Redesigning a nanobody against a Bacillaceae thioredoxin family protein

The target, a thioredoxin family protein from Bacillaceae: MEPLLVHSLDELETFLASHETKAIYISQENCSVCHALWPQVHPLFEQASIPLAKVDATQVKEIAGKFLVFTVPTIIVLKGDREEIRESRFIQVAKLAEDLRRLSK

The starting nanobody, numbered sequentially along its chain: QVQLVETGGGLVQPGGSLKLSCAASGSGFSEYNMGWYRQAPGKQRELVATMYKNGESGSEDSVKGRFTISRDNAKNTVYLQMNSLKPEDTAVYYCNARRGVTPRSQYWGQGTQVTVSS

All structures and outcomes here reflect how a structure prediction model sees the interface, and none was measured in a laboratory.

The first step gives the binder asparagine in place of Glu31, isoleucine in place of Thr50 and serine in place of Thr102. Predicted affinity is lower, and no reliable pose emerges. In the starting design, Glu31 in CDR1 forms a salt bridge with target Arg82, Thr50 in CDR2 rests on target Leu68 and Phe70, and Thr102 in CDR3 hydrogen-bonds to target Asp81. Neutral asparagine cannot keep a salt bridge, but any of the three could be responsible. The starting design remains the parent sequence.

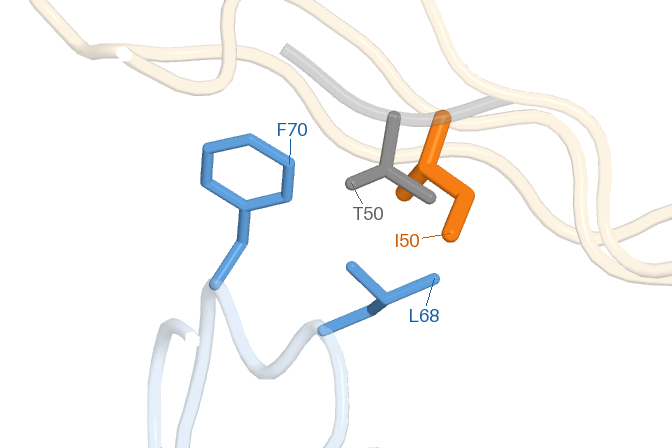
Isoleucine in place of Thr50 beside target Leu68 and Phe70, with the old side chain gray, the new one orange and target residues blue. These views use one predicted model apiece and draw its polar contacts as dashes; the discussion ignores those that don't recur across predictions.

Next come tyrosine in place of Lys53, isoleucine in place of Gly58 and arginine in place of Ser105. Predicted affinity falls sharply, with the placement uncertain. The parent's Lys53 hydrogen-bonds to the backbone of target Glu83, Gly58 grazes target Phe70, and Ser105 hydrogen-bonds to target Asp81. All three new side chains are bulkier, so crowding is plausible.

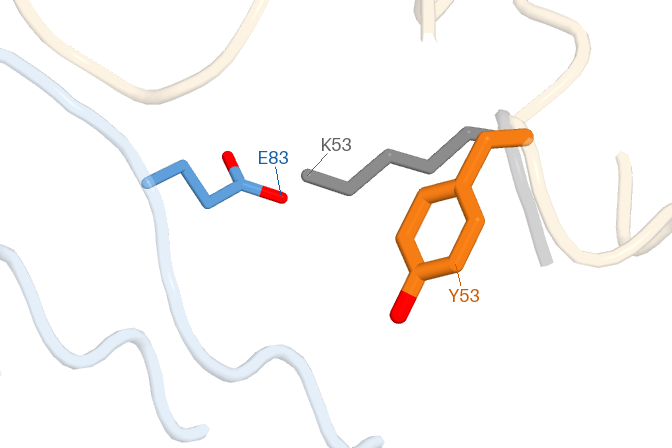
Tyrosine in place of Lys53 near target Glu83, with the variant overlaid on the earlier pose.

The third step puts phenylalanine in place of Thr50 and glutamine in place of Ser105. Predicted affinity is much lower, and the model cannot settle on a complex. A ring might seem to suit the target's hydrophobic Leu68 and Phe70, but threonine may already fill that space. Glutamine could also overshoot serine's hydrogen bond to target Asp81.

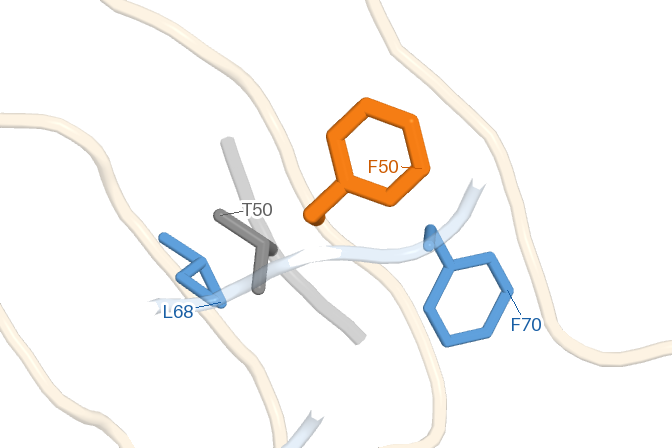
Phenylalanine in place of Thr50, with target Leu68 and Phe70.

CDR3 then receives tryptophan in place of Arg99, tyrosine in place of Gly100 and phenylalanine in place of Val101. The result is a much lower predicted affinity and no dependable pose. In the parent, residue 99 makes a backbone hydrogen bond with target Glu83, Gly100 skims target Asp81 and Glu83, and Val101 lies against target Phe67. Three consecutive aromatic residues may be too much for a loop running this close to the target.

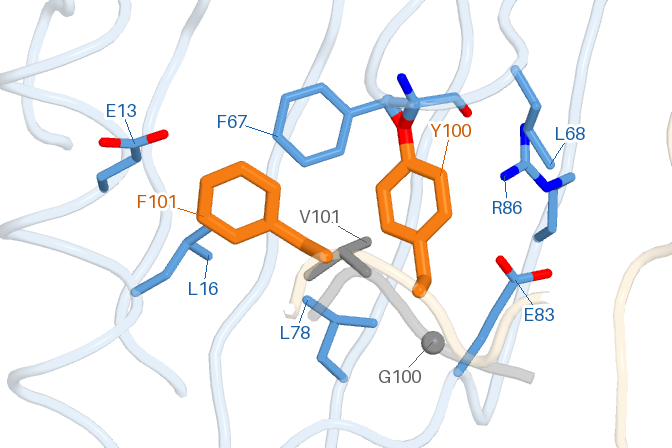
Phenylalanine in place of Val101 and tyrosine in place of Gly100, amid target residues including Phe67, Leu68, Glu83 and Arg86.

The fifth step makes one replacement, lysine in place of Arg98. Predicted affinity is higher. Arginine hydrogen-bonds to the backbone of target Gly65 and Lys66 and lies against target Leu68, while lysine keeps only the Leu68 contact in this model. The contacts do not explain the gain, though a slimmer side chain with the same charge may fit more easily. Lys98 joins the parent sequence.

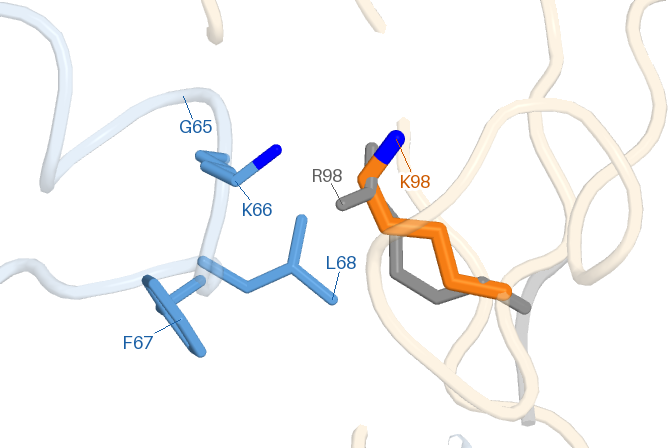
Lysine in place of Arg98, beside target Gly65, Lys66, Phe67 and Leu68.

The following step tries tyrosine in place of Ser105 and asparagine in place of Gln106. Predicted affinity comes out lower. Tyrosine trades serine's hydrogen bond to target Asp81 for packing against target Asp81 and Arg82, and binder Val101 gains contact with that aspartate. Neither residue at 106 touches the target consistently. The contacts leave the decline unexplained, and both replacements are dropped.

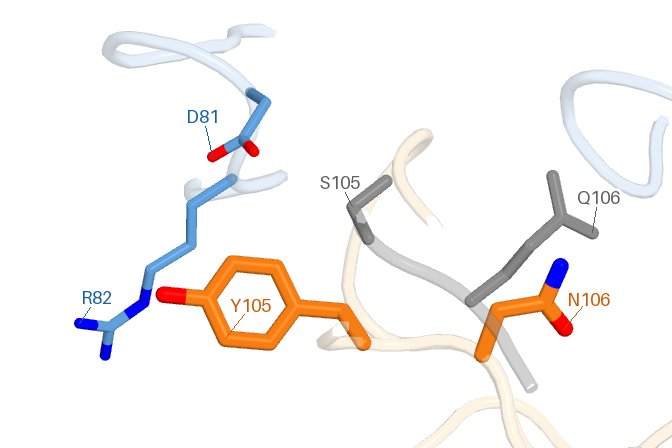
Tyrosine in place of Ser105 and asparagine in place of Gln106, with target Asp81 and Arg82.

Step seven introduces serine in place of Tyr52, threonine in place of Ser57 and lysine in place of Arg99. Predicted affinity rises. Serine gives up tyrosine's hydrogen bond to the backbone of target Leu68 and its packing on target Leu68 and Arg86, while Thr57 just reaches target Thr71. Lys99 keeps the backbone bond with target Glu83 but, in this model, no longer crowds the like-charged target Arg82. Binder Lys53 gains a salt bridge with target Glu83, and binder Leu47 meets target Ala64. Better charge pairing may contribute, though no replacement is tested alone. All three enter the parent sequence.

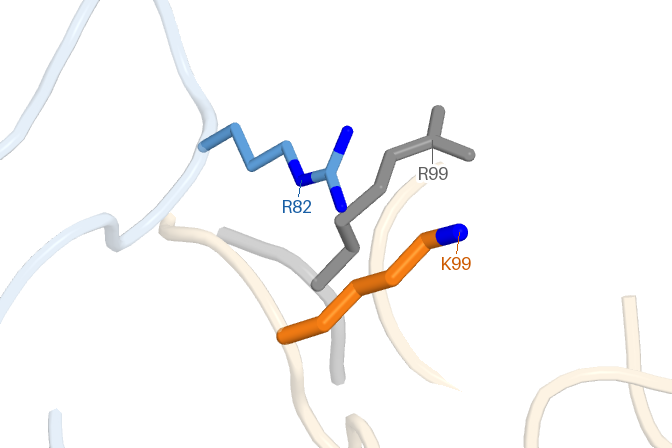
Lysine in place of Arg99, next to target Arg82.

The eighth step places alanine in place of Gly35, phenylalanine in place of Ser59 and histidine in place of Thr102. Predicted affinity is far lower. Ala35 presses on target Leu68, His102 adds a backbone hydrogen bond to target Asp81, and Phe59 still only brushes target Phe70. Elsewhere the binder gains some contacts but loses those from Tyr37 to target Gly65, Leu47 to target Ala64 and Lys53 to target Glu83. The added bulk may shift the whole binding face.

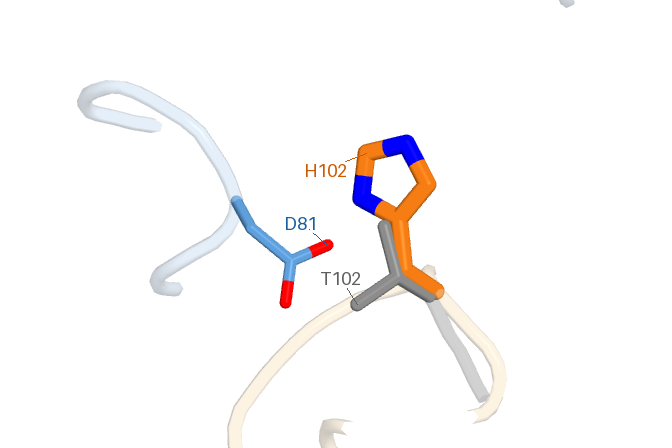
Histidine in place of Thr102, beside target Asp81.

CDR2 next takes aspartate in place of Asn54 and tyrosine in place of Glu56. This pair lowers predicted affinity greatly. The hydrogen bond from Asn54 to the backbone of target Arg86 disappears, as does the salt bridge from Glu56 to target Arg89, and tyrosine hardly reaches target Ser88. Aspartate lacks asparagine's hydrogen-bond donor and tyrosine lacks glutamate's charge, so each could matter. Binder Lys53 also loses its salt bridge.

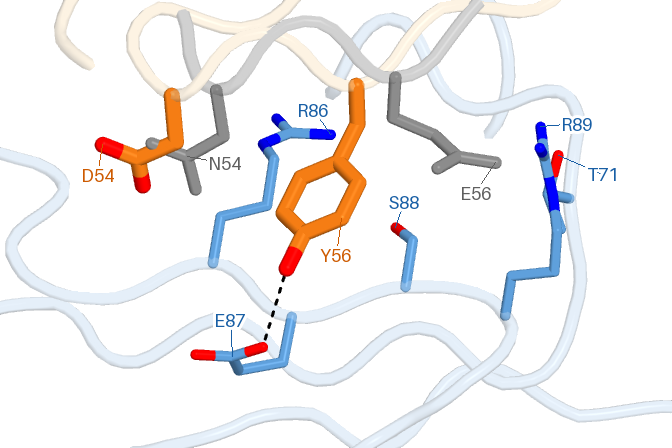
Tyrosine in place of Glu56 and aspartate in place of Asn54, with target Thr71 and Arg86 through Arg89.

Step ten combines histidine in place of Lys53, methionine in place of Ser59 and aspartate in place of Lys98. Predicted affinity drops steeply, and no trustworthy pose is found. In the parent, Lys53 pairs with target Glu83, Ser59 skims target Phe70, and Lys98 now shows a hydrogen bond to the backbone of target Gly65. Mostly neutral histidine is a weak partner for glutamate, and aspartate cannot donate to a backbone carbonyl.

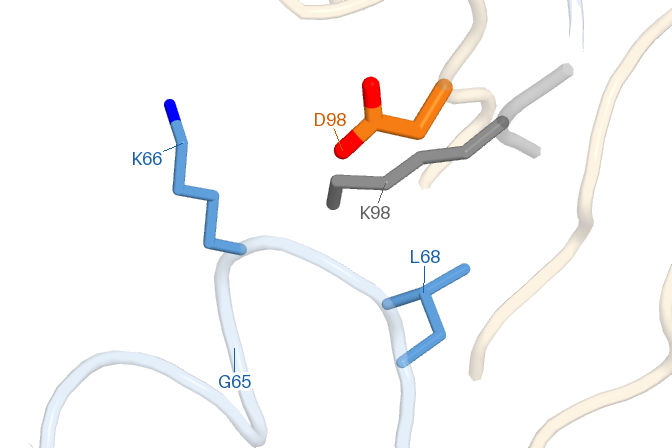
Aspartate in place of Lys98, near target Gly65, Lys66 and Leu68.

Then come proline in place of Lys53, aspartate in place of Glu56 and arginine in place of Gly58. Predicted affinity is much lower, with the docking unresolved. Proline cannot pair with target Glu83, the shorter aspartate may fall short of target Arg89, and arginine needs room where glycine lies beside target Phe70 and Thr71.

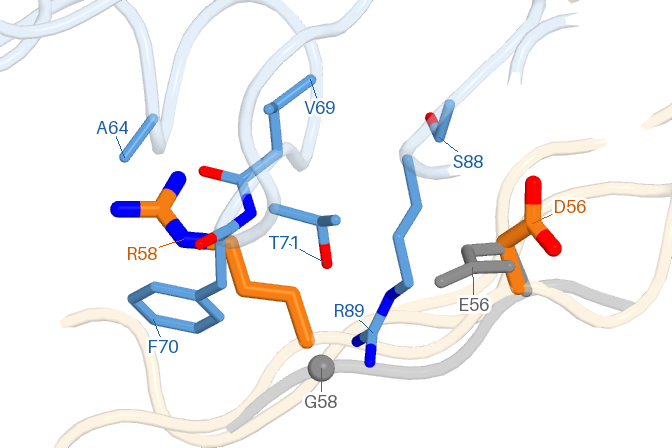
Arginine in place of Gly58 and aspartate in place of Glu56, overlaid on the earlier pose near target Phe70, Thr71, Ser88 and Arg89.

The twelfth step sets serine in place of Thr57 and tyrosine in place of Ser105. Predicted affinity is much higher. The restored Ser57 makes a backbone hydrogen bond to target Thr71, and neighboring Glu56 now packs against target Thr71 and Arg89. Tyr105 lies against target Asp81 and Arg82, where serine had little contact left. The same tyrosine accompanied a decline in step six, so its value may depend on the rest of the sequence, or Ser57 may supply the gain. Both become part of the parent sequence.

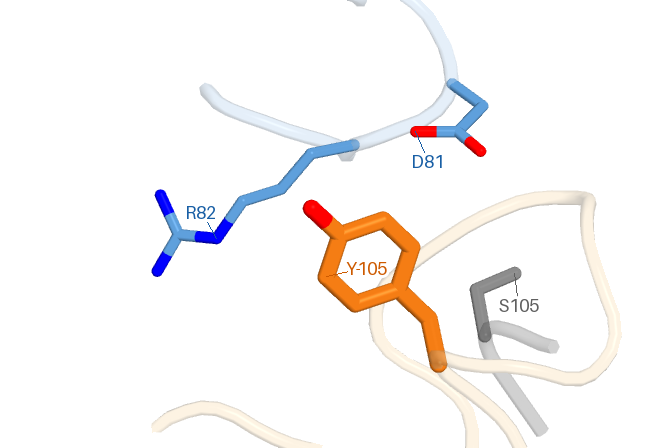
Tyrosine in place of Ser105, with target Asp81 and Arg82.

Step thirteen uses arginine in place of Gly58 and arginine in place of Tyr105. Predicted affinity is far lower, and the binder adopts a different pose. Arg58 leaves the target's Phe70 and Thr71 for its Ser18 and His19, while Arg105 finds no lasting partner. Crowding at 58 or the missing tyrosine packing could disfavor the original arrangement.

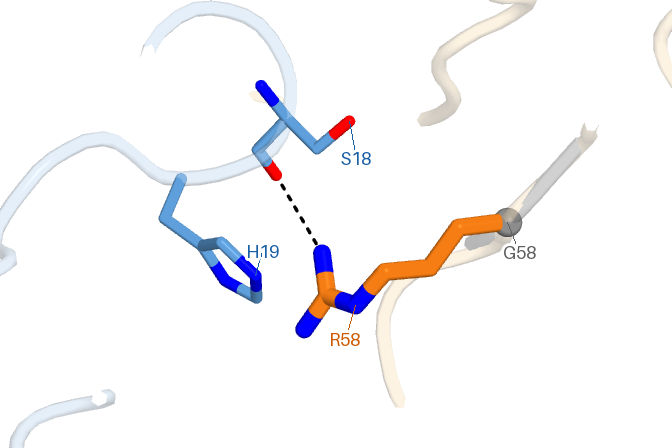
Arginine in place of Gly58 near target Ser18 and His19, with the old binder overlaid on the new pose.

Next are arginine in place of Glu56, arginine in place of Lys98 and aspartate in place of Gly100. A large fall in predicted affinity follows, without a convincing pose. Arg56 would face target Arg89 with a like charge, and Asp100 would sit near the target's acidic Asp81 and Glu83. Arg98 also undoes the favorable replacement of step five.

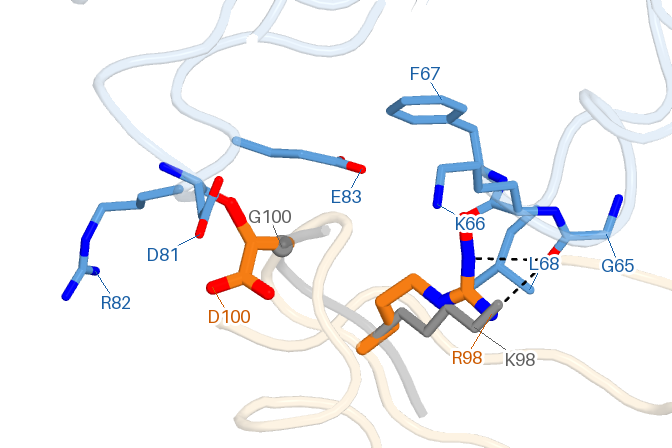
Arginine in place of Lys98 and aspartate in place of Gly100, with target Gly65 through Leu68 and Asp81 through Glu83.

The fifteenth step has glutamine in place of Lys98 and serine in place of Tyr105. Predicted affinity is much lower. Glutamine preserves both the hydrogen bond to target Gly65 and the packing on target Leu68, whereas serine gives up the packing on target Asp81 and Arg82. The contacts point toward the lost tyrosine, but the lost charge at 98 could matter too.

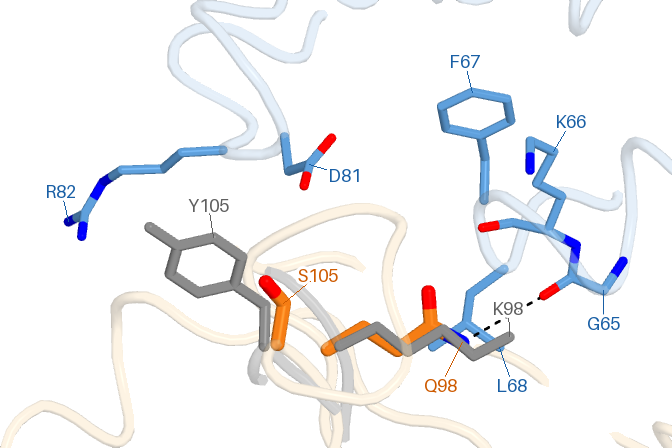
Glutamine in place of Lys98 and serine in place of Tyr105, with target Gly65 through Leu68, Asp81 and Arg82.

Step sixteen makes one replacement, serine in place of Gly35. Predicted affinity plunges, and the pose becomes uncertain. Glycine only grazes target Leu68, yet this change alone causes the drop. As alanine here also accompanied a large decline, the absence of a side chain probably leaves room for the leucine.

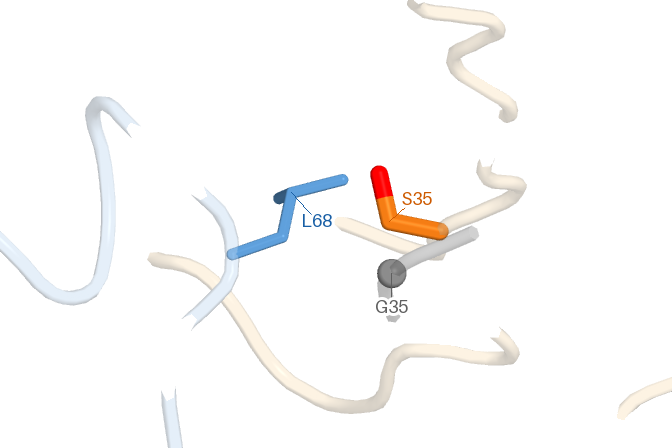
Serine in place of Gly35, beside target Leu68.

The next step pairs threonine in place of Ser57 with glutamate in place of Lys98. Predicted affinity is far lower, and no firm pose results. Threonine here earlier lacked the backbone bond to target Thr71, but was compatible with the complex. That casts more suspicion on glutamate, which, like aspartate, would bring negative charge to the backbone carbonyl of target Gly65.

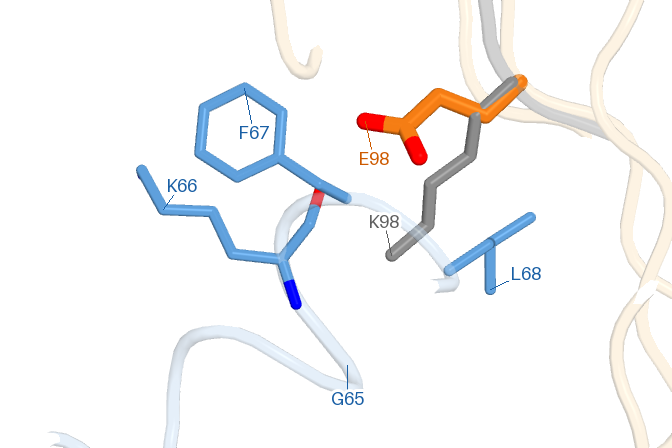
Glutamate in place of Lys98, overlaid on the earlier pose beside target Gly65 through Leu68.

Step eighteen brings tyrosine in place of Gly58 and isoleucine in place of Ser59. The model gives a much lower predicted affinity and no reliable placement. Both parent residues lightly touch target Phe70. Every variant enlarging either has fared poorly, which suggests limited room, although each carried other replacements.

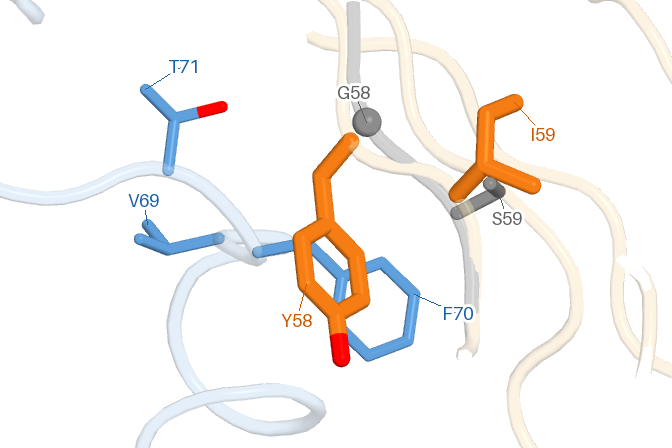
Tyrosine in place of Gly58 and isoleucine in place of Ser59, overlaid on the earlier pose near target Val69, Phe70 and Thr71.

The best design is the parent sequence from step twelve, which differs from the start by Ser52, Lys98, Lys99 and Tyr105. Its interface is confidently modelled and its predicted affinity is much higher than the starting design's.

Its sequence is: QVQLVETGGGLVQPGGSLKLSCAASGSGFSEYNMGWYRQAPGKQRELVATMSKNGESGSEDSVKGRFTISRDNAKNTVYLQMNSLKPEDTAVYYCNAKKGVTPRYQYWGQGTQVTVSS

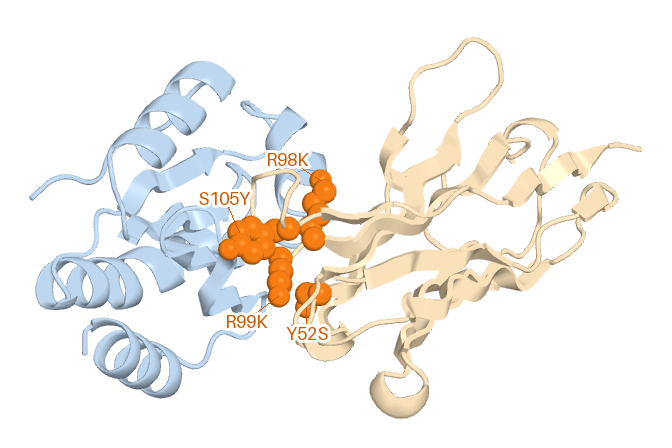
The final complex, with the target pale blue, the binder pale orange and side chains that differ from the start as orange spheres.

The predictions favor a binder that covers the target's Leu68 and Phe70 with Asn33, Tyr37, Leu47 and Thr50, and keeps Gly35 free of a side chain. At binder position 98 they prefer lysine, which can donate to the backbone of target Gly65. Only the preferences at 35 and 98 rest on single replacements.

Around this center, they favor matched polar partners: binder Lys53 for target Glu83, Glu56 for target Arg89, Asn54 for the backbone of target Arg86, and Ser57 for target Thr71. In CDR3, the favored design bonds through the backbone of Lys99 and Val101 to target Glu83 and Asp81, and lays Tyr105 against target Asp81 and Arg82, though Lys99 again sits near that like-charged arginine. The predictions argue against acidic residues at binder position 98, loss of the charges at 53 and 56, and added bulk at 35, 50, 58, 59 or 100.